# Shaping a nanobody against a replication-relaxation family protein

A leucine on one of the target's loops lies against the aromatic side chains of a nanobody's framework. Nearby, a strand and a helix offer more nonpolar surface, bordered by charged residues. This is our site, on a replication-relaxation family protein from Bacillota. Every structure and binding outcome here is computed, and none has been tested by experiment.

Target sequence: MVYRFRFCLSRHILFLASFSGNRACDRRLKILVDHGYLKRKKILYGIPYLYYLSTSGMRFIHVKAKEENIRIDQIHHDIALLDSLPLLIEKYHFSLSSMTTERELHIEDGFGVRKHHPDLVFQNDNESYAIEIELNLKTKSRLFKNIEDNYLHYDHQIWVVPLAQIKIQNILKESLEKYDNIEVVLLESFMS

Starting nanobody (VHH) sequence: DVQLVESGGGLVQPGGSLRLSCAASGRTSSIRAMGWFRQAPGKEREFIGAIAVSSGRTYYALSEKGRFTISRDNSKNTLYLQMNSLRPEDTAVYYCAAVAEDPERNSDTLYWGQGTLVTVSS

Modelled complex:
């Protein structure tokens, strides 16, 4: 499961692996790190260790991939995605097995092609859902283009947005007049 | 619908403390999170912090460095903002916000109170 994401925090692994508590999870993570199946890094002040598979860990689960290069510019975004998963699964009734991550979507891109993909997609009742974590407004035009792309490719587009990002929220609500498949969920509803 | 009413604003001297309240009414069972914003004259509305209703966890804007504390009384559906060590630059209208699930859609709706004025001056 950690392989499907660039990294996980211990709280994400607690959820993804269904540990009974933090202590059991931490004990198992220490064993895996000590035996060389997982690696951990502390990249940003105030953020716990980032856990990811080592080369030995990938061989143990029979995955042929390079070890993940953790990008600083995406740490907060990826944490928000992983933090949102438990409640998104509960709210929209999908599963870890029925979802496809952005990373997995890019596997189908052609050589040298970089397409926009949602952060996560899943199917439910023969309808397709795109999930977007939008923590900061880069440009209005990029946001509008992504909204339009999602409308063209998915039956539903779910935007997870911080309460503080009033401009993003307003753009999404105004866009609902043109794109009726927009659903807005505020990130603070999911923070654990 | 959800209605929010702020109270507790007023004039306070620098270094003083003030506690704001925000009473929620209406469809309060649908509230998923509540938060505080402020708006100084001529500035955009600024996020202060929020609390998740289900977990009780609080989080604050990066600019907030421990002078403000958010809490919520679930039995009264009331959000609080405790402000300590107040400074003149904290002078603003303080707004309560609530995130509630839309009864007709699977989307969140943001509700605002009317605001309460806090003035910090000697």
């Amino acid at each position: 499961m950690v392989y499907r994401f660039r990294f996980c925090l211990s709280r994400h692994i607690l959820f993804l692996a269904s540990f009974s508590g933090n202590r059991a999870c931490d004990r198992r993570l220490k064993i895996l790190v000590d035996h060389g199946y997982l690696k951990r890094k502390k990249i940003l002040y105030g953020i716990p260790y980032l856990y990811y598979l080592s080369t030995s860990g990938m061989r143990f689960i029979h995955v042929k991939a390079k070890e993940e290069n953790i990008r600083i510019d995406q740490i907060h975004h990826d944490i928000a995605l992983l933090d949102s998963l438990p409640l998104l699964i509960e709210k929209y009734h999908f599963s870890l097995s029925s979802m496809t991550t952005e990373r997995e979507l890019h596997i189908e891109d052609g050589f040298g092609v970089r397409k926009h993909h949602p952060d996560l997609v899943f199917q439910n009742d023969n309808e397709s859902y795109a999930i977007e974590i939008e923590l900061n407004l880069k440009t209005k035009s990029r946001l509008f283009k992504n909204i339009e792309d999602n409308y063209l490719h998915y039956d539903h587009q779910i935007w997870v947005v911080p309460l503080a990002q009033i401009k993003i929220q307003n753009i999404l609500k105004e866009s609902l007049e043109k794109y009726d498949n927009i659903e807005v969920v505020l990130l603070e509803s999911f923070m654990s | 619908d959800v209605q929010l009413v702020e109270s507790g604003g007023g004039l306070v001297q620098p270094g003083g403390s003030l506690r704001l309240s925000c009473a929620a009414s209406g469809r309060t069972s649908s509230i998923r999170a509540m938060g505080w914003f402020r708006q100084a004259p001529g500035k955009e509305r600024e996020f202060i912090g929020a609390i998740a209703v289900s977990s009780g966890r609080t989080y604050y804007a990066l600019s907030e460095k421990g002078r403000f504390t958010i809490s919520r009384d679930n039995s009264k559906n009331t959000l609080y903002l405790q402000m300590n060590s107040l400074r003149p630059e904290d002078t603003a209208v303080y707004y309560c916000a609530a995130v509630a699930e839309d009864p007709e859609r699977n989307s969140d709706t943001l509700y605002w109170g009317q605001g309460t004025l806090v003035t910090v001056s000697s």

Numbering runs sequentially along each chain, without an antibody scheme. At the start, the binder's framework residues Phe37, Phe47 and Trp112 together cover the target's Leu163, Ala164 and Ile166, while its Glu44 forms a salt bridge with target Lys167. The binder's third variable loop, CDR3, lies along the target strand containing Val184, Val185 and Leu186 and also reaches target Lys91. Each variant makes one substitution in the best binder so far, called the parent.

## 1. Valine 99 to histidine

After changing valine 99 to histidine, does the binder hold the target more or less avidly? Far less avidly, the prediction says. In the parent, this CDR3 valine rests against target Leu186, but the variant cannot be placed on the target reliably. A larger, polar ring probably suits this nonpolar spot poorly. Val99 stays.

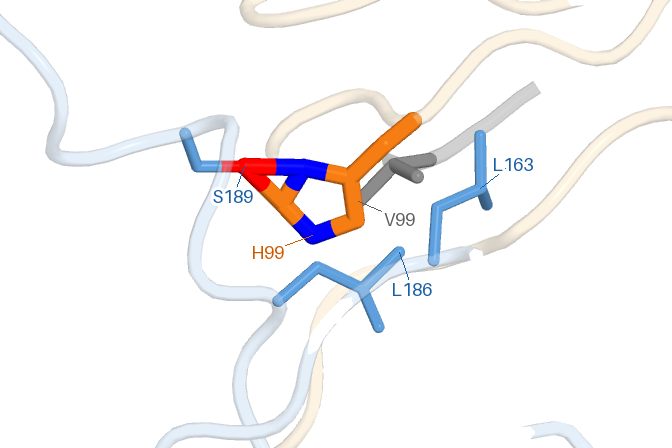
Valine 99 to histidine near target Leu163, Leu186 and Ser189, with the old side chain in gray, the new one in orange and target residues in blue. Only one of the repeated predictions is pictured each time, with dashes for its possible hydrogen bonds; the discussion ignores those that don't recur across predictions.

## 2. Asparagine 106 to threonine

Should you expect asparagine 106 to threonine to boost binding? No, expect about the same. In CDR3, Asn106 hydrogen-bonds to target Lys91 and, through its backbone, to target Tyr92. Threonine bonds to Lys91 through its backbone, hydrogen-bonds to target Tyr92 and Glu183, and leans on Tyr92. One polar arrangement seems to replace another of similar worth, and the parent is kept.

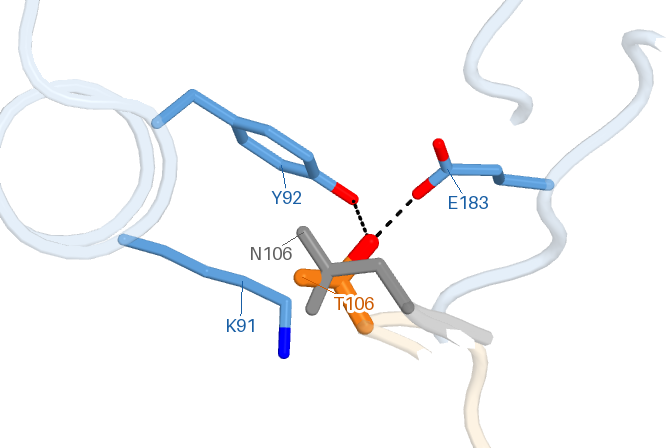
Asparagine 106 to threonine, with target Lys91, Tyr92 and Glu183.

## 3. Glutamate 101 to tyrosine

Compare the glutamate 101 to tyrosine variant with the parent: which binds more tightly? The parent is predicted to, by a wide margin. Its Glu101, in CDR3, forms a salt bridge with target Lys91. Tyrosine is neutral and bulkier, and the variant has no dependable bound structure. Either the lost charge or the added ring could be responsible. Glu101 is retained.

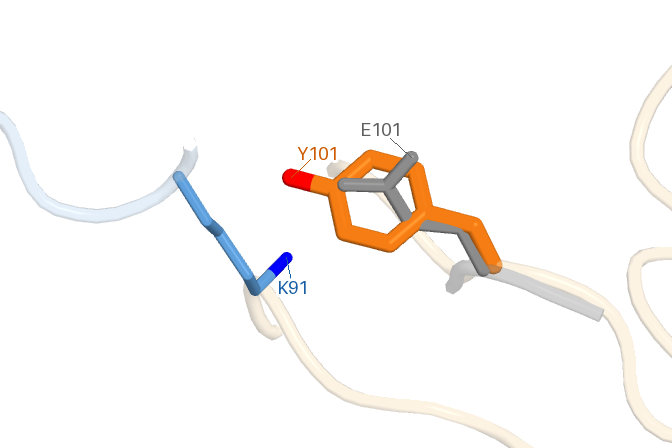
Glutamate 101 to tyrosine, beside target Lys91.

## 4. Valine 99 to isoleucine

With valine 99 changed to isoleucine, is binding more or less avid? Apparently neither, as modelled binding looks unchanged. Isoleucine keeps the contact with target Leu186 and also reaches target Leu163. The position seems to have room for another carbon on a branched, nonpolar side chain, but the extra contact brings no clear gain, so valine remains.

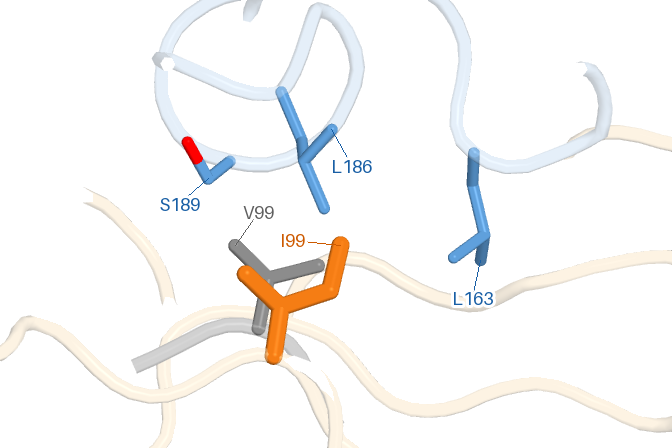
Valine 99 to isoleucine, with target Leu163, Leu186 and Ser189.

## 5. Asparagine 106 to arginine

Is asparagine 106 to arginine likely to strengthen binding? Yes, a boost is predicted. In place of asparagine's hydrogen bonds, Arg106 bonds through its backbone to target Lys91 and lies against target Tyr92 and Glu183. Its binder neighbors also settle in, Ser107 against target Val184 and Asp108 against target Leu186. A long, positive side chain plausibly suits a surface bearing a glutamate. This variant becomes the parent.

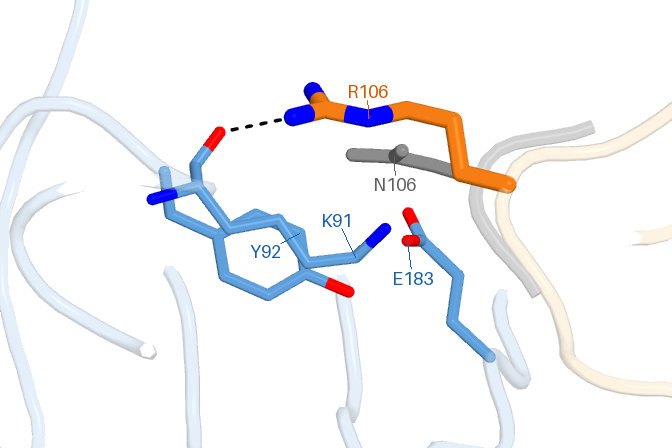
Asparagine 106 to arginine, with target Lys91, Tyr92 and Glu183.

## 6. Valine 99 to threonine

Which holds the target more tightly, the valine 99 to threonine variant or the parent? The parent does, in the model. Its Val99 now touches both Leu163 and Leu186 of the target, whereas threonine touches only Leu186. Binder Arg106 also loses its packing against target Tyr92, and binder Asp108 against Leu186. Threonine has nearly valine's shape, with a hydroxyl replacing a methyl, so polarity is the likely cost. The substitution is dropped.

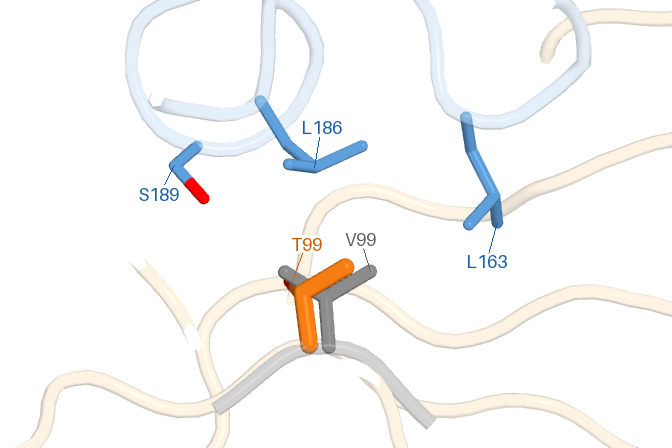
Valine 99 to threonine, with target Leu163, Leu186 and Ser189.

## 7. Alanine 33 to tyrosine

Does changing alanine 33 to tyrosine make the binder more or less avid? Much less, by prediction. Ala33, in CDR1, sets its methyl group against target Glu188. With tyrosine there, no trustworthy arrangement of the complex emerges. The ring may be too large for the space, though there are no new contacts to confirm this. Ala33 stays.

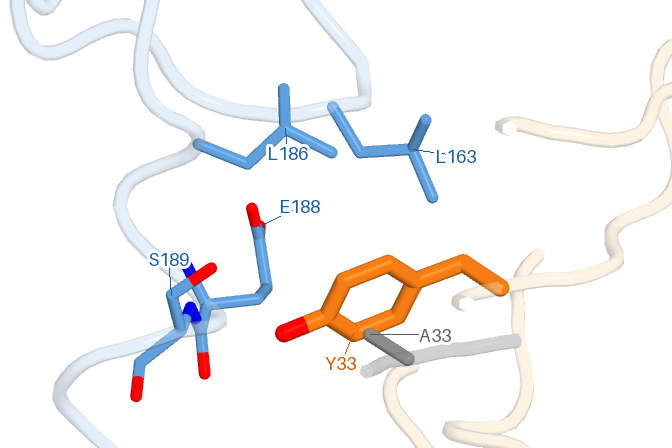
Alanine 33 to tyrosine, with target Leu163, Leu186, Glu188 and Ser189.

## 8. Arginine 106 to tyrosine

Should you expect a boost from arginine 106 to tyrosine? No, expect a steep decline. Arginine lies along target Tyr92 and Glu183, with its backbone bonded to target Lys91, while the variant's position on the target is uncertain. A rigid, neutral ring may be unable to follow the path of a flexible, charged chain. The parent keeps Arg106.

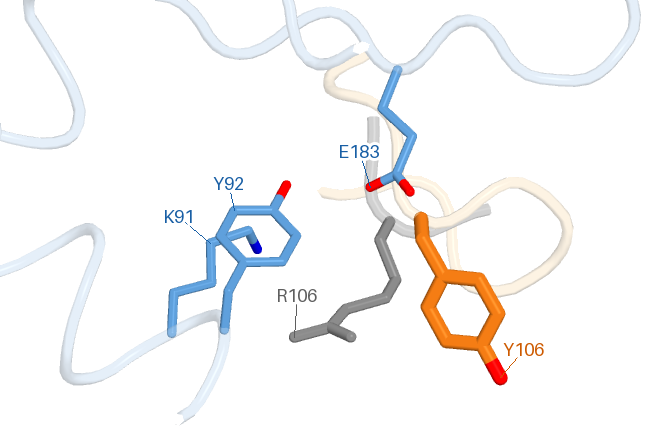
Arginine 106 to tyrosine, with target Lys91, Tyr92 and Glu183.

## 9. Alanine 52 to leucine

Set the alanine 52 to leucine variant beside the parent: which binds more tightly? The prediction favors the parent. Ala52, in CDR2, touches target Met191. Leucine adds target Glu188, and binder Arg45 meets target Ile166. However, binder Ser55 loses its hydrogen bond to the Met191 backbone, and binder Arg106 loses its backbone bond to target Lys91. The bulk may shift the binder enough to cost more than the new packing returns, so alanine is kept.

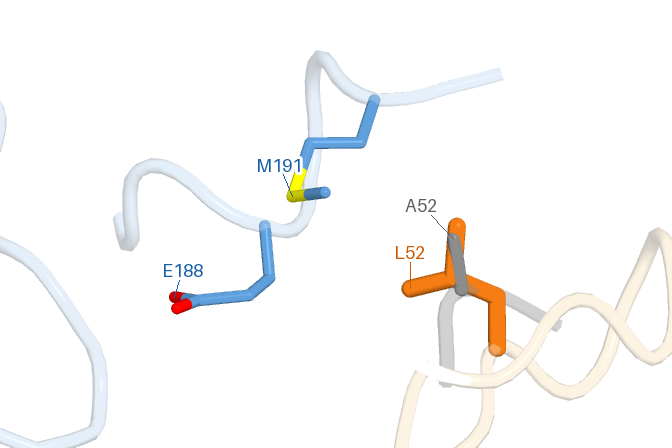
Alanine 52 to leucine, with target Glu188 and Met191.

## 10. Arginine 106 to glutamine

After changing arginine 106 to glutamine, is the target bound more or less avidly? Less avidly, the model suggests. Glutamine only grazes target Lys91, Tyr92, Glu183 and Val185, without arginine's packing or backbone hydrogen bond. Binder Asp108 also stops packing against target Leu186. The shorter, neutral side chain probably lacks the reach or charge to engage this surface, and the parent stands.

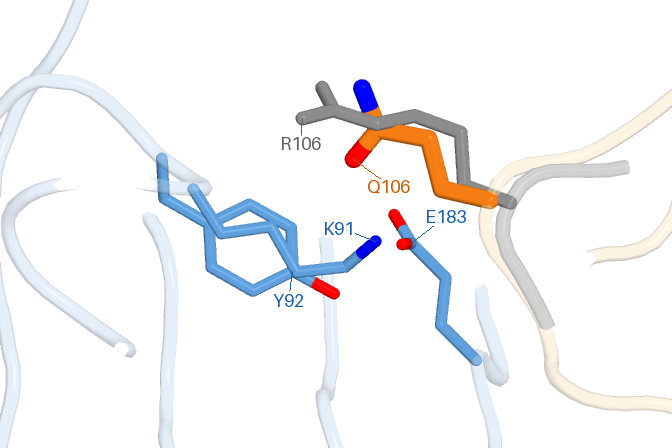
Arginine 106 to glutamine, with target Lys91, Tyr92 and Glu183.

## 11. Alanine 52 to glycine

Would you expect alanine 52 to glycine to improve binding? No, little change is predicted. Without its methyl group, the residue hardly reaches target Met191. Elsewhere, binder Leu110 gains packing against target Leu186 while binder Ser107 loses it against target Val184. The methyl seems to contribute little, or these shifts offset its loss. Ala52 remains.

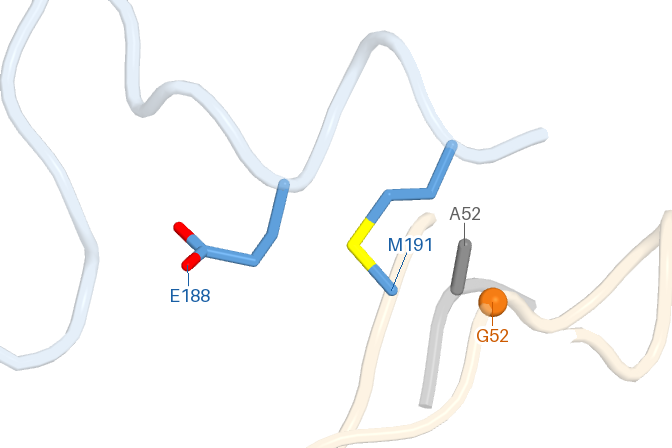
Alanine 52 to glycine, with target Glu188 and Met191.

## 12. Aspartate 108 to phenylalanine

Between the aspartate 108 to phenylalanine variant and the parent, which binds more tightly? The variant is predicted to. In CDR3, Asp108 hydrogen-bonds to target Ser189 and the backbones of target Val184 and Leu186, and rests against Val185 and Leu186. Phenylalanine gives up those bonds but spreads across target Gln169, Lys173, Val184, Val185 and Leu186, with its backbone bonded to Lys173.

Binder Arg106 rearranges too, leaving target Lys91 and Tyr92 to bond with the backbones of target Asp180 and Ile182. Binder Ala52 meets target Glu188, while binder Ser55 loses its bond to target Met191. Covering nonpolar surface between strand and helix, together with the arginine's new grip, probably outweighs the losses. Phe108 joins Arg106 in the parent.

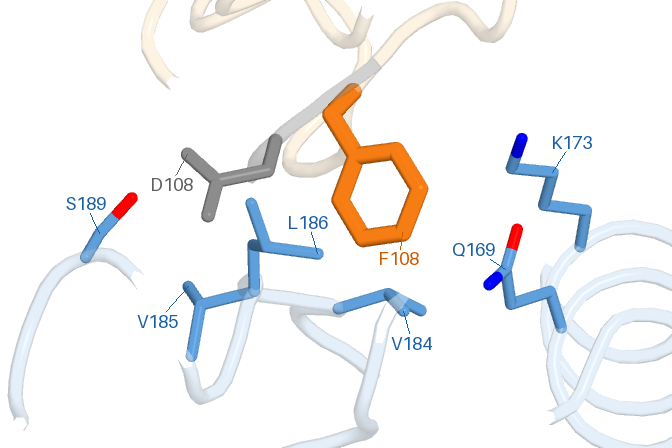
Aspartate 108 to phenylalanine, with target Gln169, Lys173, Val184, Val185, Leu186 and Ser189.

## 13. Tyrosine 59 to histidine

Does tyrosine 59 to histidine leave the binder more or less avid? Apparently neither, with predicted binding about level. Tyr59, in CDR2, lies against target Glu188 and Met191, and the smaller histidine keeps only Glu188. Binder Ser55 regains its bond to the Met191 backbone, while binder Ser107 loses packing against target Val184. These changes may cancel, and the parent is unchanged.

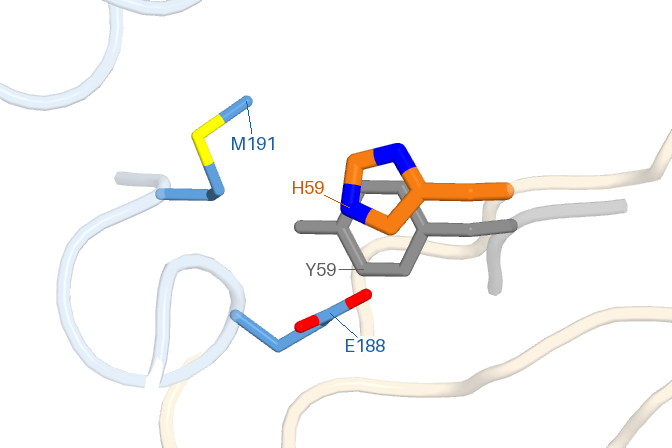
Tyrosine 59 to histidine, with target Glu188 and Met191.

## 14. Arginine 106 to glycine

Should you expect arginine 106 to glycine to boost binding? No, expect a large drop. In this parent, Arg106 hydrogen-bonds to the backbones of target Asp180 and Ile182, lies along target Glu183, and pairs backbone to backbone with target Val184. Glycine merely brushes Glu183, and its flexibility may also loosen the loop. A restored bond from binder Ser55 to target Met191 does not compensate, so arginine stays.

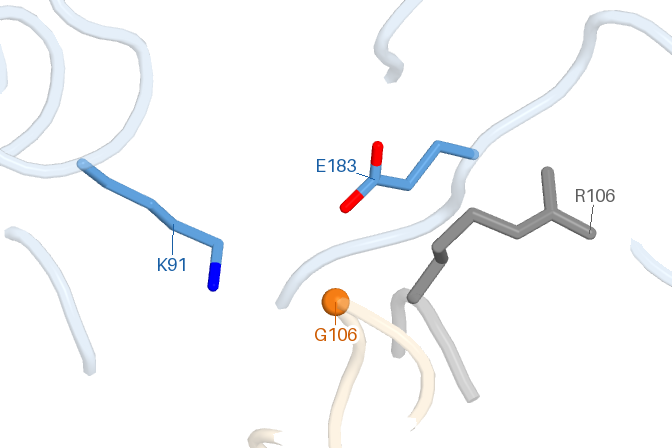
Arginine 106 to glycine, with the old binder laid onto the new pose near target Lys91 and Glu183.

## 15. Tyrosine 59 to alanine

Compare the tyrosine 59 to alanine variant with the parent: which holds on more tightly? Neither, as they look equivalent in the model. Alanine keeps target Met191 but loses target Glu188, where binder Ala50 now packs in place of Ala52. Binder Ser55 bonds to the Met191 backbone, and binder Ser107 loses packing against target Val184. Neighboring residues seem able to make up for the missing ring. The parent is kept.

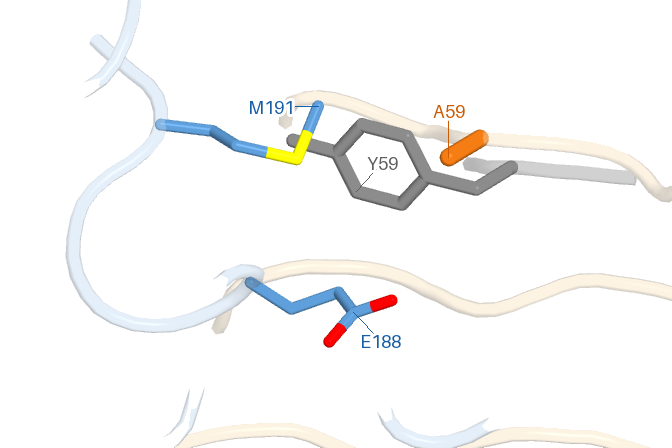
Tyrosine 59 to alanine, with target Glu188 and Met191.

## 16. Arginine 57 to methionine

After changing arginine 57 to methionine, is binding more or less avid? Neither, according to the prediction. Arg57, in CDR2, forms a salt bridge with target Asp83 but also sits near the positive charge of target Arg11. Methionine has neither interaction and touches target Ser192 instead. Removing an attraction and a repulsion together plausibly comes out even. The substitution is not carried forward.

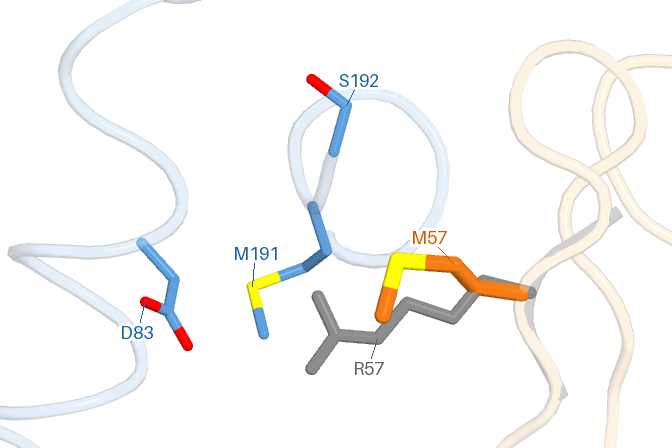
Arginine 57 to methionine, with target Asp83, Met191 and Ser192.

## 17. Arginine 106 to methionine

Is a boost likely from arginine 106 to methionine? No, a decline is predicted. Methionine preserves the packing against target Glu183 and the backbone pairing with target Val184, but its side chain cannot donate hydrogen bonds to the backbones of target Asp180 and Ile182. Length thus appears to supply part of arginine's value, and the charged tip the rest. Arg106 is retained.

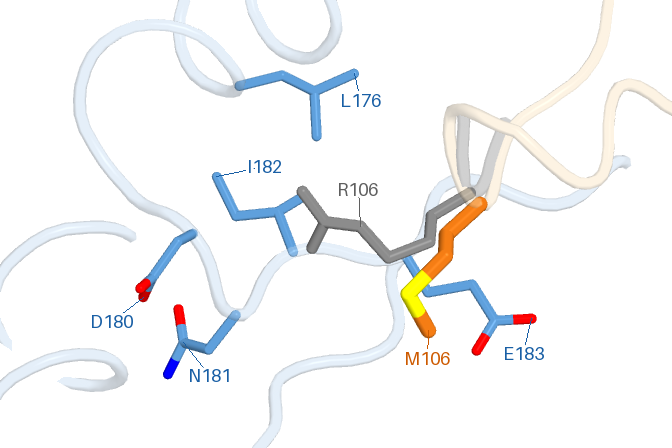
Arginine 106 to methionine, with target Leu176, Asp180, Asn181, Ile182 and Glu183.

## 18. Tyrosine 59 to phenylalanine

Which binds more tightly, the tyrosine 59 to phenylalanine variant or the parent? The variant, by prediction. Without its hydroxyl, the ring still lies against target Glu188 and Met191. Elsewhere, binder Phe108 now reaches target Val161, and binder Ala52 loses contact with Glu188. The local contacts do not explain the gain, though a small shift that seats Phe108 better might. Phe59 is carried forward.

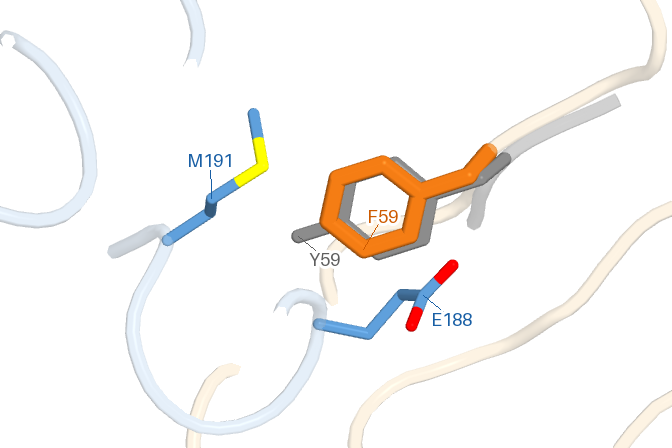
Tyrosine 59 to phenylalanine, with target Glu188 and Met191.

## The resulting design

The best design combines asparagine 106 to arginine, aspartate 108 to phenylalanine and tyrosine 59 to phenylalanine. It is predicted to bind far better than the starting nanobody, with moderate confidence in the modelled interface.

Final sequence: DVQLVESGGGLVQPGGSLRLSCAASGRTSSIRAMGWFRQAPGKEREFIGAIAVSSGRTFYALSEKGRFTISRDNSKNTLYLQMNSLRPEDTAVYYCAAVAEDPERRSFTLYWGQGTLVTVSS

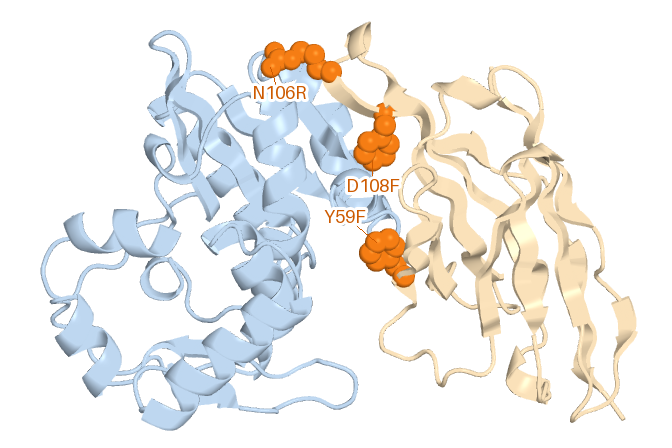
The whole final complex, with the target in pale blue, the binder in pale orange and the side chains that differ from the start as orange spheres.

## What this target wants from a binder

The predictions favor a CDR3 that engages the target strand from Ile182 to Leu186 with both packing and hydrogen bonds. At binder position 108, they prefer phenylalanine to aspartate, with the ring spanning that strand and target Val161, Gln169 and Lys173. At binder position 106, they favor arginine, which lies along target Glu183 and bonds to the target backbone. Binder position 99 suits a branched, nonpolar valine or isoleucine against target Leu186, and position 101 suits a glutamate facing target Lys91.

The final model also keeps the framework aromatics over target Leu163, Ala164 and Ile166, and binder Glu44 paired with target Lys167, although no variant tests them. CDR2 looks more tolerant: phenylalanine is preferred at 59, but histidine or alanine there, methionine at 57 and glycine at 52 each leave predicted binding about where it was.

On the binder, the predictions argue against polar side chains at 99, tyrosine in place of the charge at 101, and bulky replacements for the alanines at 33 and 52. They also disfavor trading Arg106 for glutamine or methionine, and especially for tyrosine or glycine.